# Antibody Fv design against toxin CcdB

The target is toxin CcdB from Alphaproteobacteria: MARFDVHRDRDGSLLLDVQTDSLPYLAIRLMVPLFAIEVAPHPLIATLNPVFQFAGGEVAMMTQYAGAVPQKVLGPVLGSLAAEACAIGRALDMLITGI

The starting Fv, with its heavy chain (HC) and light chain (LC) each numbered sequentially: VH: EVQLQESGPSLVKPSQTLSLTCSVTGDSKKRASRSWIRKFPGNKLEYMGYISYSGRTFYHPSLKSRISITRDTSKNQYYLQLNSVTTEDTATYYCARGGFDYWGQGTSVTVSS VL: DIVLTQSPATLSVTPGDSVSLSCRASQSVFRLLHWYQQKSHESPRLLIKYATELVSGIPSRFSGSGSGTDFTLSINSVETEDFGMYFCQQTVTKLTTFGGGTKLEIK

Predicted structure:
Amino acid sequence: MARFDVHRDRDGSLLLDVQTDSLPYLAIRLMVPLFAIEVAPHPLIATLNPVFQFAGGEVAMMTQYAGAVPQKVLGPVLGSLAAEACAIGRALDMLITGI
Amino acid sequence: EVQLQESGPSLVKPSQTLSLTCSVTGDSKKRASRSWIRKFPGNKLEYMGYISYSGRTFYHPSLKSRISITRDTSKNQYYLQLNSVTTEDTATYYCARGGFDYWGQGTSVTVSS
Amino acid sequence: DIVLTQSPATLSVTPGDSVSLSCRASQSVFRLLHWYQQKSHESPRLLIKYATELVSGIPSRFSGSGSGTDFTLSINSVETEDFGMYFCQQTVTKLTTFGGGTKLEIK
């Protein structure tokens, strides 16, 4: 379980793990939903809601829907968005600090 | 119900340009990426590329010099253009929605003199 | 390119048999491995996504397993409508690739 892992939730949702790897022993992780671009809420805010290629399609990072999820209820890891680390970091900074 | 339908010529001469259209129905309010895939004789599938919801494209590296994928969002149509075709481009061509959950019926294209 | 190697190339069975089809990736594809069925003169039909998740409307006799590099599609008690081609696909990279296929045919 690592930062930038994409988890499959029981209801079919995709959850992006944005929590630092420096805190692996916390029972709760900060997760951000990834919505398929076809069904993502409109409008998307460019820096806050980046769009990534994942699993043969496009997903929007819904940063403002970030939430705490107990580690024990997370579904399996499907893949990783570690290659998008900079855009993910900018989205989180936009939400938290506005810069 | 989402439906995709490929159309275009079934026979193209070598060195000409292959032009295909993918018409989409039942999903006109959603803008998603669209991909083109072809199946060669012998059942080999090759991904050709996509056009994203924002209009950006990605192409298979071996096709990059010859391929163009475009769209007309007002007609909900997606286009494949493959220049300078050879007999090796003979295949069944499919369009598919991102996530590959919906595929068109396919259109067979033969490249021969 | 990520190469997917499917085996066997052809599998001859009698209706009612249970079978397993193999897909092996040249590098890890995590769980981003999907299975398709293609019958003669039809387009590919998605059966299993994310290695193990049965697509809505697909019969429960189909199942998928594996992660990383080794994947299996299983059909419990093959029915006559199941004969045809089966392909695996990886979606880890923008350049998605397909396996060479396994032909499931009547013995």
């Amino acid at each position: 379980m690592a930062r930038f892992d994409v988890h499959r939730d029981r209801d079919g949702s995709l959850l992006l793990d944005v929590q630092t790897d420096s805190l692996p022993y916390l029972a709760i992780r900060l997760m951000v939903p990834l919505f398929a671009i076809e069904v993502a809420p409109h409008p998307l805010i460019a820096t806050l809601n980046p769009v990534f290629q994942f699993a043969g399609g496009e997903v929007a990072m819904m940063t403002q829907y970030a939430g705490a999820v107990p580690q024990k209820v997370l579904g399996p890891v499907l893949g990783s968005l570690a290659a998008e680390a900079c855009a993910i970091g900018r989205a989180l900074d936009m939400l938290i600090t506005g810069i | 119900e989402v439906q995709l339908q490929e159309s275009g010529p079934s026979l193209v001469k070598p060195s000409q340009t292959l032009s295909l259209t993918c018409s989409v129905t039942g999903d006109s309010k959603k803008r998603a990426s669209r991909s083109w895939i072809r199946k060669f004789p012998g059942n080999k599938l090759e991904y050709m590329g996509y056009i994203s919801y924002s209009g950006r494209t990605f192409y298979h590296p071996s096709l990059k010099s010859r391929i163009s994928i475009t769209r007309d969002t007002s007609k909900n149509q997606y286009y494949l253009q493959l220049n300078s075709v050879t007999t090796e481009d003979t295949a069944t061509y499919y369009c598919a929605r991102g996530g590959f959950d919906y595929w068109g019926q396919g259109t067979s294209v033969t490249v021969s003199s | 390119d990520i190469v997917l190697t499917q085996s066997p190339a052809t599998l001859s069975v009698t209706p009612g048999d249970s079978v397993s089809l193999s897909c092996r990736a040249s590098q890890s594809v995590f769980r981003l491995l999907h299975w398709y069925q293609q019958k003669s003169h039809e387009s590919p039909r998605l059966l299993i996504k994310y290695a193990t998740e049965l697509v809505s409307g697909i019969p429960s006799r189909f199942s998928g397993s594996g992660s990383g590099t080794d994947f299996t599609l299983s059909i419990n008690s093959v029915e006559t409508e199941d004969f045809g081609m089966y392909f695996c696909q990886q979606t880890v990279t923008k350049l998605t690739t397909f396996g060479g296929g396994t032909k499931l045919e009547i013995k």

All structures and changes in binding described here come from computation, not measurement.

## 1. HC Arg31 to Ile and LC Tyr50 to Trp

With HC Arg31 changed to Ile and LC Tyr50 to Trp, predicted affinity is far lower than for the starting design, which remains the current lead. HC Arg31, in CDR-H1, only grazes target Ile37, and Ile makes no lasting contact. In CDR-L2, Trp packs against target Arg8 and Leu78 just as Tyr does. The contacts do not explain so large a drop, and either substitution could be responsible.

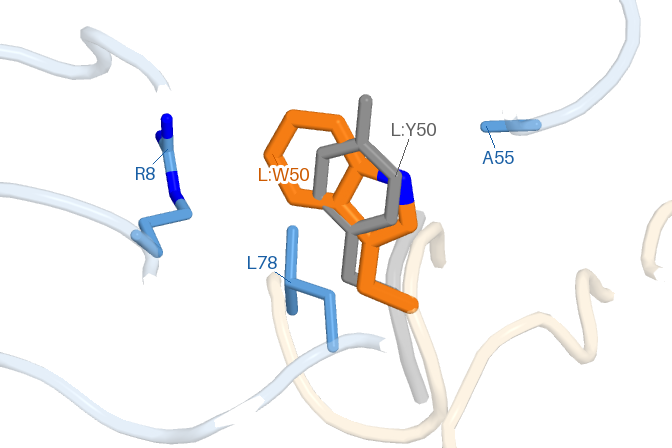
LC Tyr50 to Trp beside target Arg8, Ala55 and Leu78, with the old side chain in gray, the new one in orange and target residues in blue. Dashes in these pictures mark polar contacts in a single prediction; the text follows the consensus of the predictions, so the two can differ.

## 2. LC Lys49 to Arg

Changing LC Lys49 to Arg leaves predicted binding essentially unchanged. This framework position lies close to target Arg8, and both side chains put a positive charge next to it. Any repulsion presumably persists, and the current lead keeps Lys.

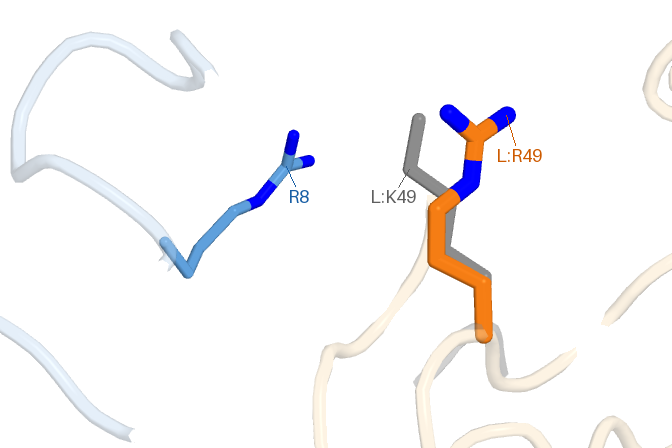
LC Lys49 to Arg, shown with target Arg8.

## 3. HC Phe100 to His and LC Thr91 to Phe

Substituting His for HC Phe100 and Phe for LC Thr91 is expected to hurt, and neither is kept. HC Phe100, in CDR-H3, packs against target Gly56, which the smaller, more polar His hardly reaches. In CDR-L3, Phe contacts target Ala55 and Gly56 as Thr does, so its bulk brings no new partner. Poorer cover of Gly56 is a plausible cause, though crowding by the new Phe could also contribute.

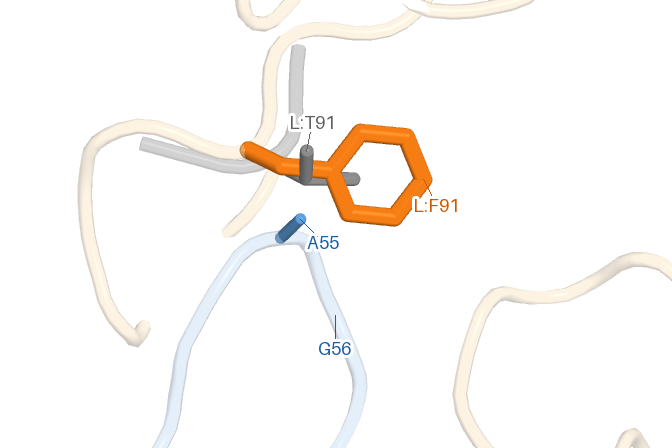
LC Thr91 to Phe, shown with target Ala55 and Gly56.

## 4. HC Tyr50 to Glu

Predicted affinity decreases sharply when HC Tyr50 becomes Glu, so the current lead stands. This CDR-H2 tyrosine both packs against target Gln53 and hydrogen bonds to it. With Glu, the model cannot place the binder reliably, leaving no new contacts to interpret. Losing the ring and bringing a negative charge toward a surface that already carries target Glu58 may both be costly.

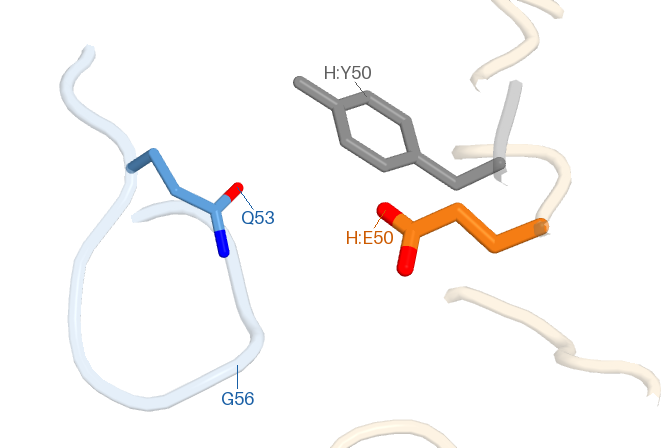
HC Tyr50 to Glu, shown with target Gln53 and Gly56.

## 5. HC Gly98 to Ile

The candidate with HC Gly98 changed to Ile is less likely to bind, by the model, and is set aside. Gly98, in CDR-H3, lightly brushes target Glu38 and Gly56, whereas Ile packs against target Glu38 and Gly57. Its neighbors pay for this: HC Ala32 stops packing on target Glu38, and the backbone hydrogen bonds from HC Tyr53 to target Glu58 and from HC Gly99 to target Gly56 disappear. The branched side chain seems too large for the space.

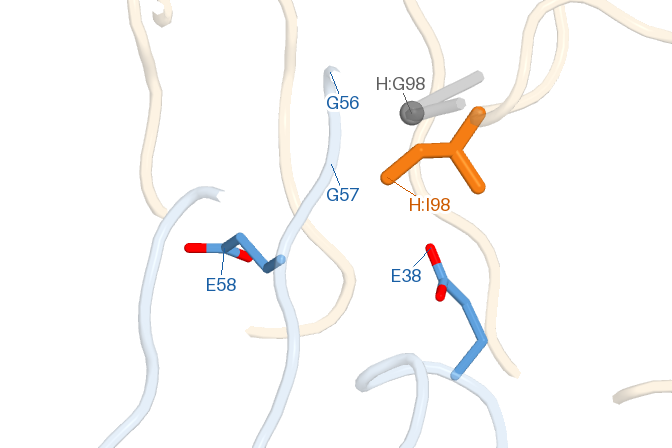
HC Gly98 to Ile, shown with target Glu38, Gly56, Gly57 and Glu58.

## 6. HC Tyr53 to Gly and HC Gly98 to Asp

Predicted binding is reduced with HC Tyr53 changed to Gly and HC Gly98 to Asp. At position 53, in CDR-H2, Gly keeps the backbone hydrogen bond to target Glu58 but gives up the ring's packing on target Ile37, Val51 and Glu58. Asp98 packs on target Gly57 while placing its negative charge near target Glu38.

HC Arg31 gains packing on target Ile37, but HC Ala32 loses its packing on target Glu38, and HC Gly99 its bond to target Gly56. Both substitutions have plausible costs, and neither is retained.

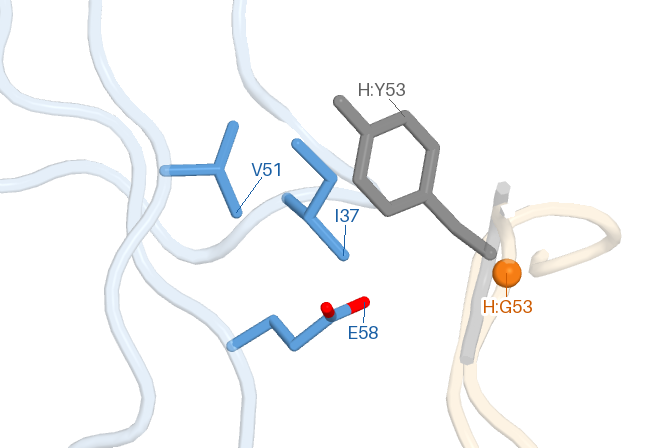
HC Tyr53 to Gly, shown with target Ile37, Val51 and Glu58.

## 7. HC Ala32 to Ser and LC Val92 to Ser

Predicted affinity increases when HC Ala32 and LC Val92 both become Ser, and this candidate becomes the current lead. HC Ser32, in CDR-H1, preserves the packing against target Glu38 and adds a hydrogen bond, as suits a small hydroxyl beside a carboxylate. LC position 92, in CDR-L3, has no persistent target contact before or after. The new bond is the visible gain, but the effects of the two substitutions cannot be separated.

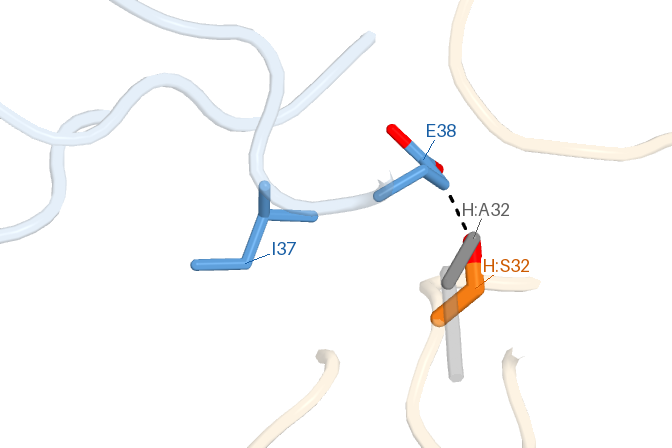
HC Ala32 to Ser, shown with target Ile37 and Glu38.

## 8. HC Gly98 to Asp and LC Val29 to Arg

Changing HC Gly98 to Asp and LC Val29 to Arg is expected to hurt considerably, and the current lead is unchanged. Asp98 packs on target Gly57 and hydrogen bonds to the backbone of target Gly57 and Glu58. It again sits near the like charge of target Glu38, however, and HC Ser32 loses its packing there.

LC position 29, in CDR-L1, only skims target Leu78 as either Val or Arg, while LC Phe30 and Leu32 pick up contacts with target Ser80 and Gly79, respectively. The added contacts may be outweighed by repulsion and crowding at HC position 98, or by an effect of LC Arg29 on its own loop.

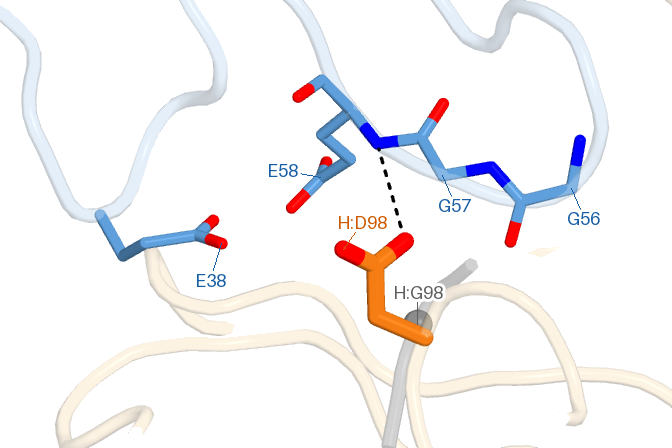
HC Gly98 to Asp, shown with target Glu38, Gly56, Gly57 and Glu58.

## 9. HC Tyr53 to Pro and HC Gly98 to Asn

With HC Tyr53 changed to Pro and HC Gly98 to Asn, predicted affinity is lower, so both are dropped. Pro gives up the packing on target Ile37 and Val51, along with the backbone hydrogen bond to target Glu58. Neutral Asn avoids the charge conflict of Asp, bonding to target Glu38 and to the backbone of target Gly57, and HC Arg56 gains a salt bridge with target Glu58.

Yet HC Gly99 again loses its backbone bond to target Gly56. The result fits limited room at HC position 98, although removing the Tyr53 ring could also account for it.

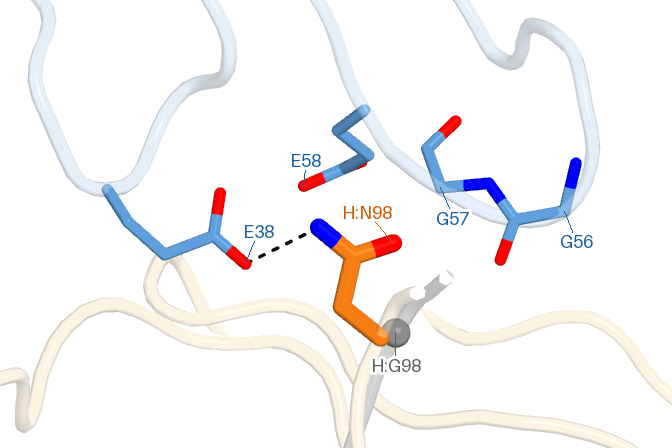
HC Gly98 to Asn, shown with target Glu38, Gly56, Gly57 and Glu58.

## 10. HC Arg34 to Ile and LC Ser92 to Ala

Substituting Ile for HC Arg34 and Ala for LC Ser92 makes little difference to predicted binding, and the current lead stays. Neither position, in CDR-H1 and CDR-L3 respectively, holds a contact with the target before or after. HC Arg97 gains packing on target Glu38 as HC Ser32 loses it, and HC Tyr50 stops packing on target Gln53. The outcome suggests that the hydroxyl of LC Ser92 is dispensable.

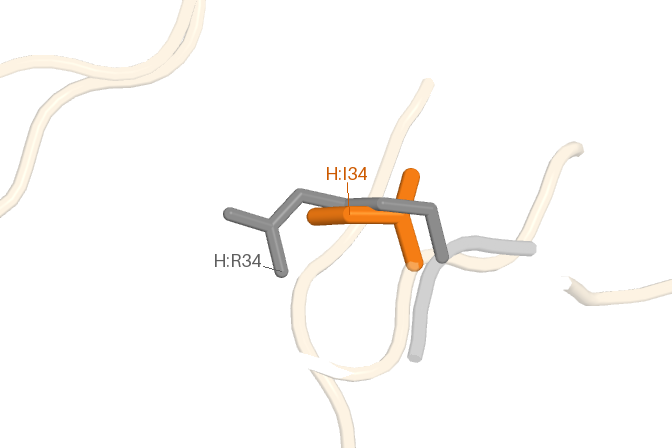
HC Arg34 to Ile, with no target residue near enough to be drawn.

## 11. LC Phe30 to Met

Changing LC Phe30 to Met is expected to help, and Met joins the current lead. Both side chains pack against target Gly79 from CDR-L1, but with Met present, LC Leu32 also reaches that glycine. A flexible hydrophobic chain may fit this stretch of exposed backbone better than a rigid ring, letting the loop settle closer. As the only substitution here, Met takes the credit.

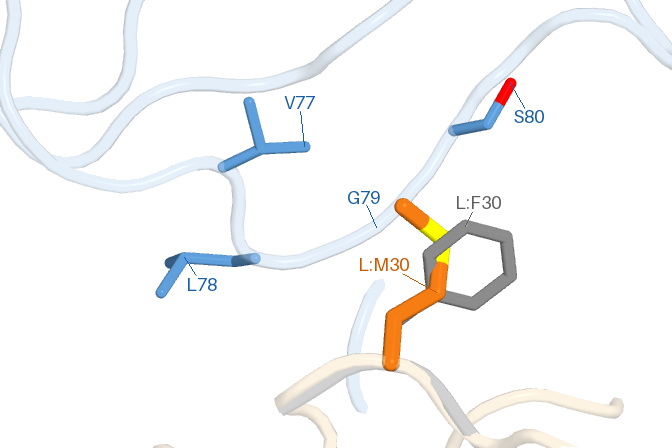
LC Phe30 to Met, shown with target Val77, Leu78, Gly79 and Ser80.

## 12. HC Gly98 to Ala and HC Gly99 to Tyr

Predicted binding is improved when HC Gly98 becomes Ala and HC Gly99 becomes Tyr, and both pass into the current lead. Ala98 makes only glancing contact with target Glu38, Gly56 and Gly57. Tyr99 keeps the backbone-to-backbone hydrogen bond with target Gly56, packs across target Ala55, Gly56 and Gly57, and hydrogen bonds to the backbone of target Glu58. Such small target residues leave an open surface well suited to a flat ring.

LC Glu53 and Lys94 gain packing on target Arg8 and Gln53, respectively, while HC Tyr50 loses its hydrogen bond to target Gln53. The contacts point to Tyr99 as the main contributor, but it is not tested without Ala98.

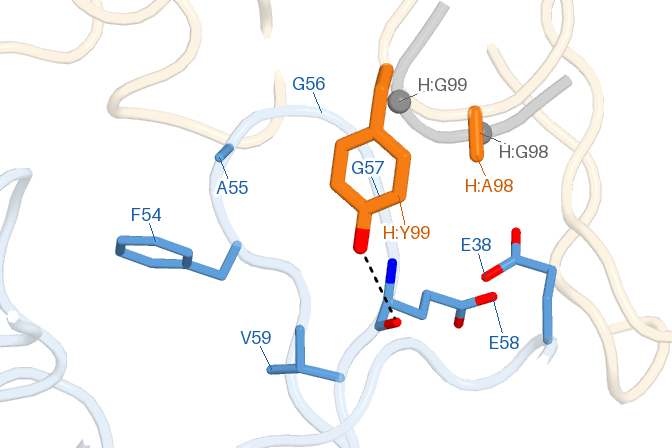
HC Gly99 to Tyr and HC Gly98 to Ala, shown with target Glu38 and the stretch from Phe54 to Val59.

## 13. LC Arg31 to Phe and LC Lys49 to Tyr

Replacing LC Arg31 with Phe and LC Lys49 with Tyr gives a candidate that is less likely to bind, by the model, and it goes no further. In CDR-L1, Phe31 retains the packing and backbone hydrogen bond with target Leu78 but loses Arg's contact with target Pro76. Tyr49 removes the like charge beside target Arg8, yet scarcely contacts it.

LC Met30 gains packing on target Val77, and HC Arg31 bonds to the backbone of target Glu38. Meanwhile, HC Tyr53 loses its packing on target Glu58, and HC Tyr99 its hydrogen bond there. Any relief of repulsion appears too small to offset the losses.

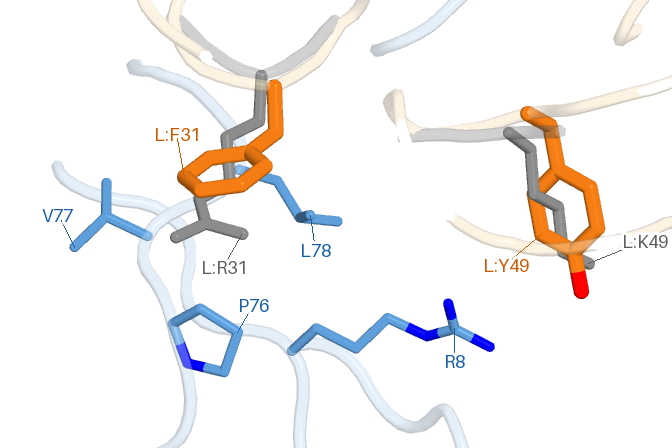
LC Arg31 to Phe and LC Lys49 to Tyr, shown with target Arg8, Pro76, Val77 and Leu78.

## 14. HC Ser32 to Gly and LC Glu53 to Asp

Predicted affinity holds about level with HC Ser32 changed to Gly and LC Glu53 to Asp, so the current lead is retained. Gly32 gives up the hydrogen bond and packing with target Glu38, while HC Ser33 gains a backbone hydrogen bond to target Glu58. In CDR-L2, the shorter Asp53 keeps the salt bridge with target Arg8 but no longer packs against it, and LC Lys94 loses its packing on target Gln53. The Ser32 bond thus seems replaceable, and either acid can pair with Arg8.

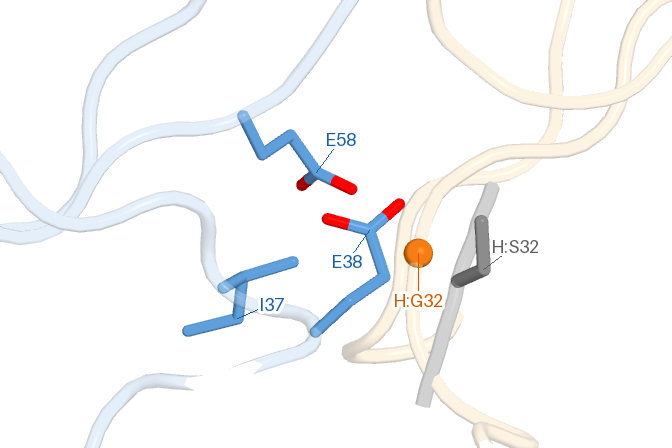
HC Ser32 to Gly, shown with target Ile37, Glu38 and Glu58.

## 15. LC Arg31 to Phe and LC Leu32 to Thr

When LC Arg31 becomes Phe and LC Leu32 becomes Thr, predicted binding is greatly reduced, and neither is adopted. Phe31 again holds target Leu78 and loses Pro76. Leu32, in CDR-L1, packs against target Phe54, Ala55, Leu78 and Gly79, a largely nonpolar patch that the shorter, more polar Thr only just reaches.

HC Tyr53 trades its packing on target Val51 and Glu58 for a hydrogen bond to target His42. LC Glu53 loses packing on target Arg8, while LC Met30 gains it on target Val77. The drop exceeds that of candidate 13, which shares Phe31, suggesting that Leu32 matters, though that candidate also carries LC Tyr49.

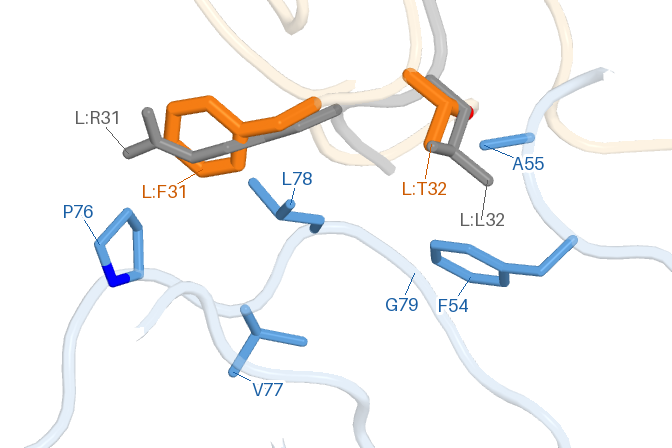
LC Leu32 to Thr and LC Arg31 to Phe, shown with target Phe54, Ala55 and Pro76 through Gly79.

## 16. HC Tyr99 to Leu and LC Tyr50 to Arg

Changing HC Tyr99 to Leu and LC Tyr50 to Arg lowers predicted affinity steeply, and the current lead stands. Leu99 keeps only the backbone bond to target Gly56, losing the ring's packing and the bond to target Glu58. LC Arg50 still packs on target Leu78, but gives up Tyr's packing on target Arg8 and Ala55 and brings a positive charge close to Arg8.

LC Lys49 is no longer near that arginine, HC Tyr50 regains its bond to target Gln53, and HC Tyr53 loses packing on target Val51 and Glu58. Either substitution could account for much of the loss.

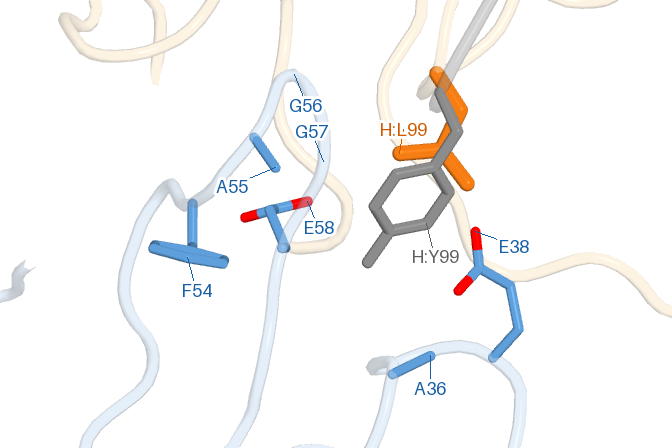
HC Tyr99 to Leu, shown with target Ala36, Glu38 and Phe54 through Glu58.

## The resulting design and what CcdB asks of a binder

The best design overall is candidate 12, which carries HC Ala32 to Ser, Gly98 to Ala and Gly99 to Tyr, with LC Phe30 to Met and Val92 to Ser. Its predicted affinity is far higher than that of the starting design, and its interface is modelled with confidence.

Its sequence is: VH: EVQLQESGPSLVKPSQTLSLTCSVTGDSKKRSSRSWIRKFPGNKLEYMGYISYSGRTFYHPSLKSRISITRDTSKNQYYLQLNSVTTEDTATYYCARAYFDYWGQGTSVTVSS VL: DIVLTQSPATLSVTPGDSVSLSCRASQSVMRLLHWYQQKSHESPRLLIKYATELVSGIPSRFSGSGSGTDFTLSINSVETEDFGMYFCQQTSTKLTTFGGGTKLEIK

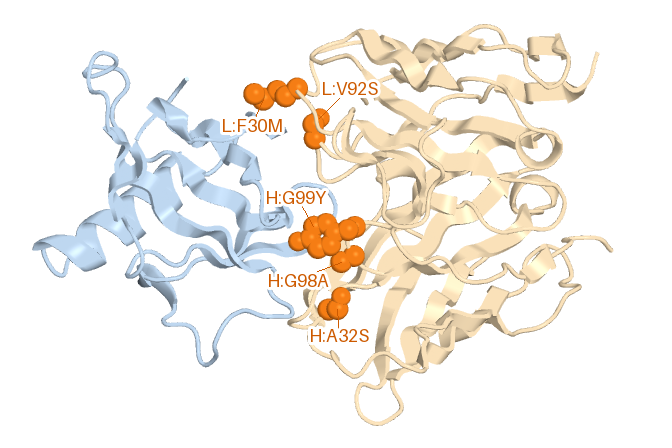
The whole final complex, with the target in pale blue, the binder in pale orange and side chains that differ from the start as orange spheres.

The predictions favor close cover of the target stretch from Ala55 to Glu58. HC Tyr99 supplies a ring and hydrogen bonds to the target backbone, supported by HC Phe100 and LC Thr91. HC position 98 appears best kept small, since every candidate with Ile, Asp or Asn there has reduced predicted binding. Nearby, the model favors Tyr at HC position 53 against target Ile37, Val51 and Glu58. Beside target Glu38, HC position 32 accommodates a small residue, with Ser offering a useful-looking but nonessential hydrogen bond.

On the light chain, the predictions favor hydrophobic Leu32 against target Phe54, Ala55 and Leu78, flexible Met30 over target Gly79, and Arg31 reaching target Pro76 while its backbone bonds to target Leu78. Target Arg8 is suited by Tyr at LC position 50 and an acid at LC position 53.

The clearest thing to avoid is Glu in place of HC Tyr50. With less certainty, because they come from paired substitutions, the predictions also disfavor an acid near target Glu38, added positive charge near target Arg8, and shortening the side chains that cover the nonpolar patches. New contacts tend not to improve predicted binding when they come at the cost of existing packing and backbone hydrogen bonds.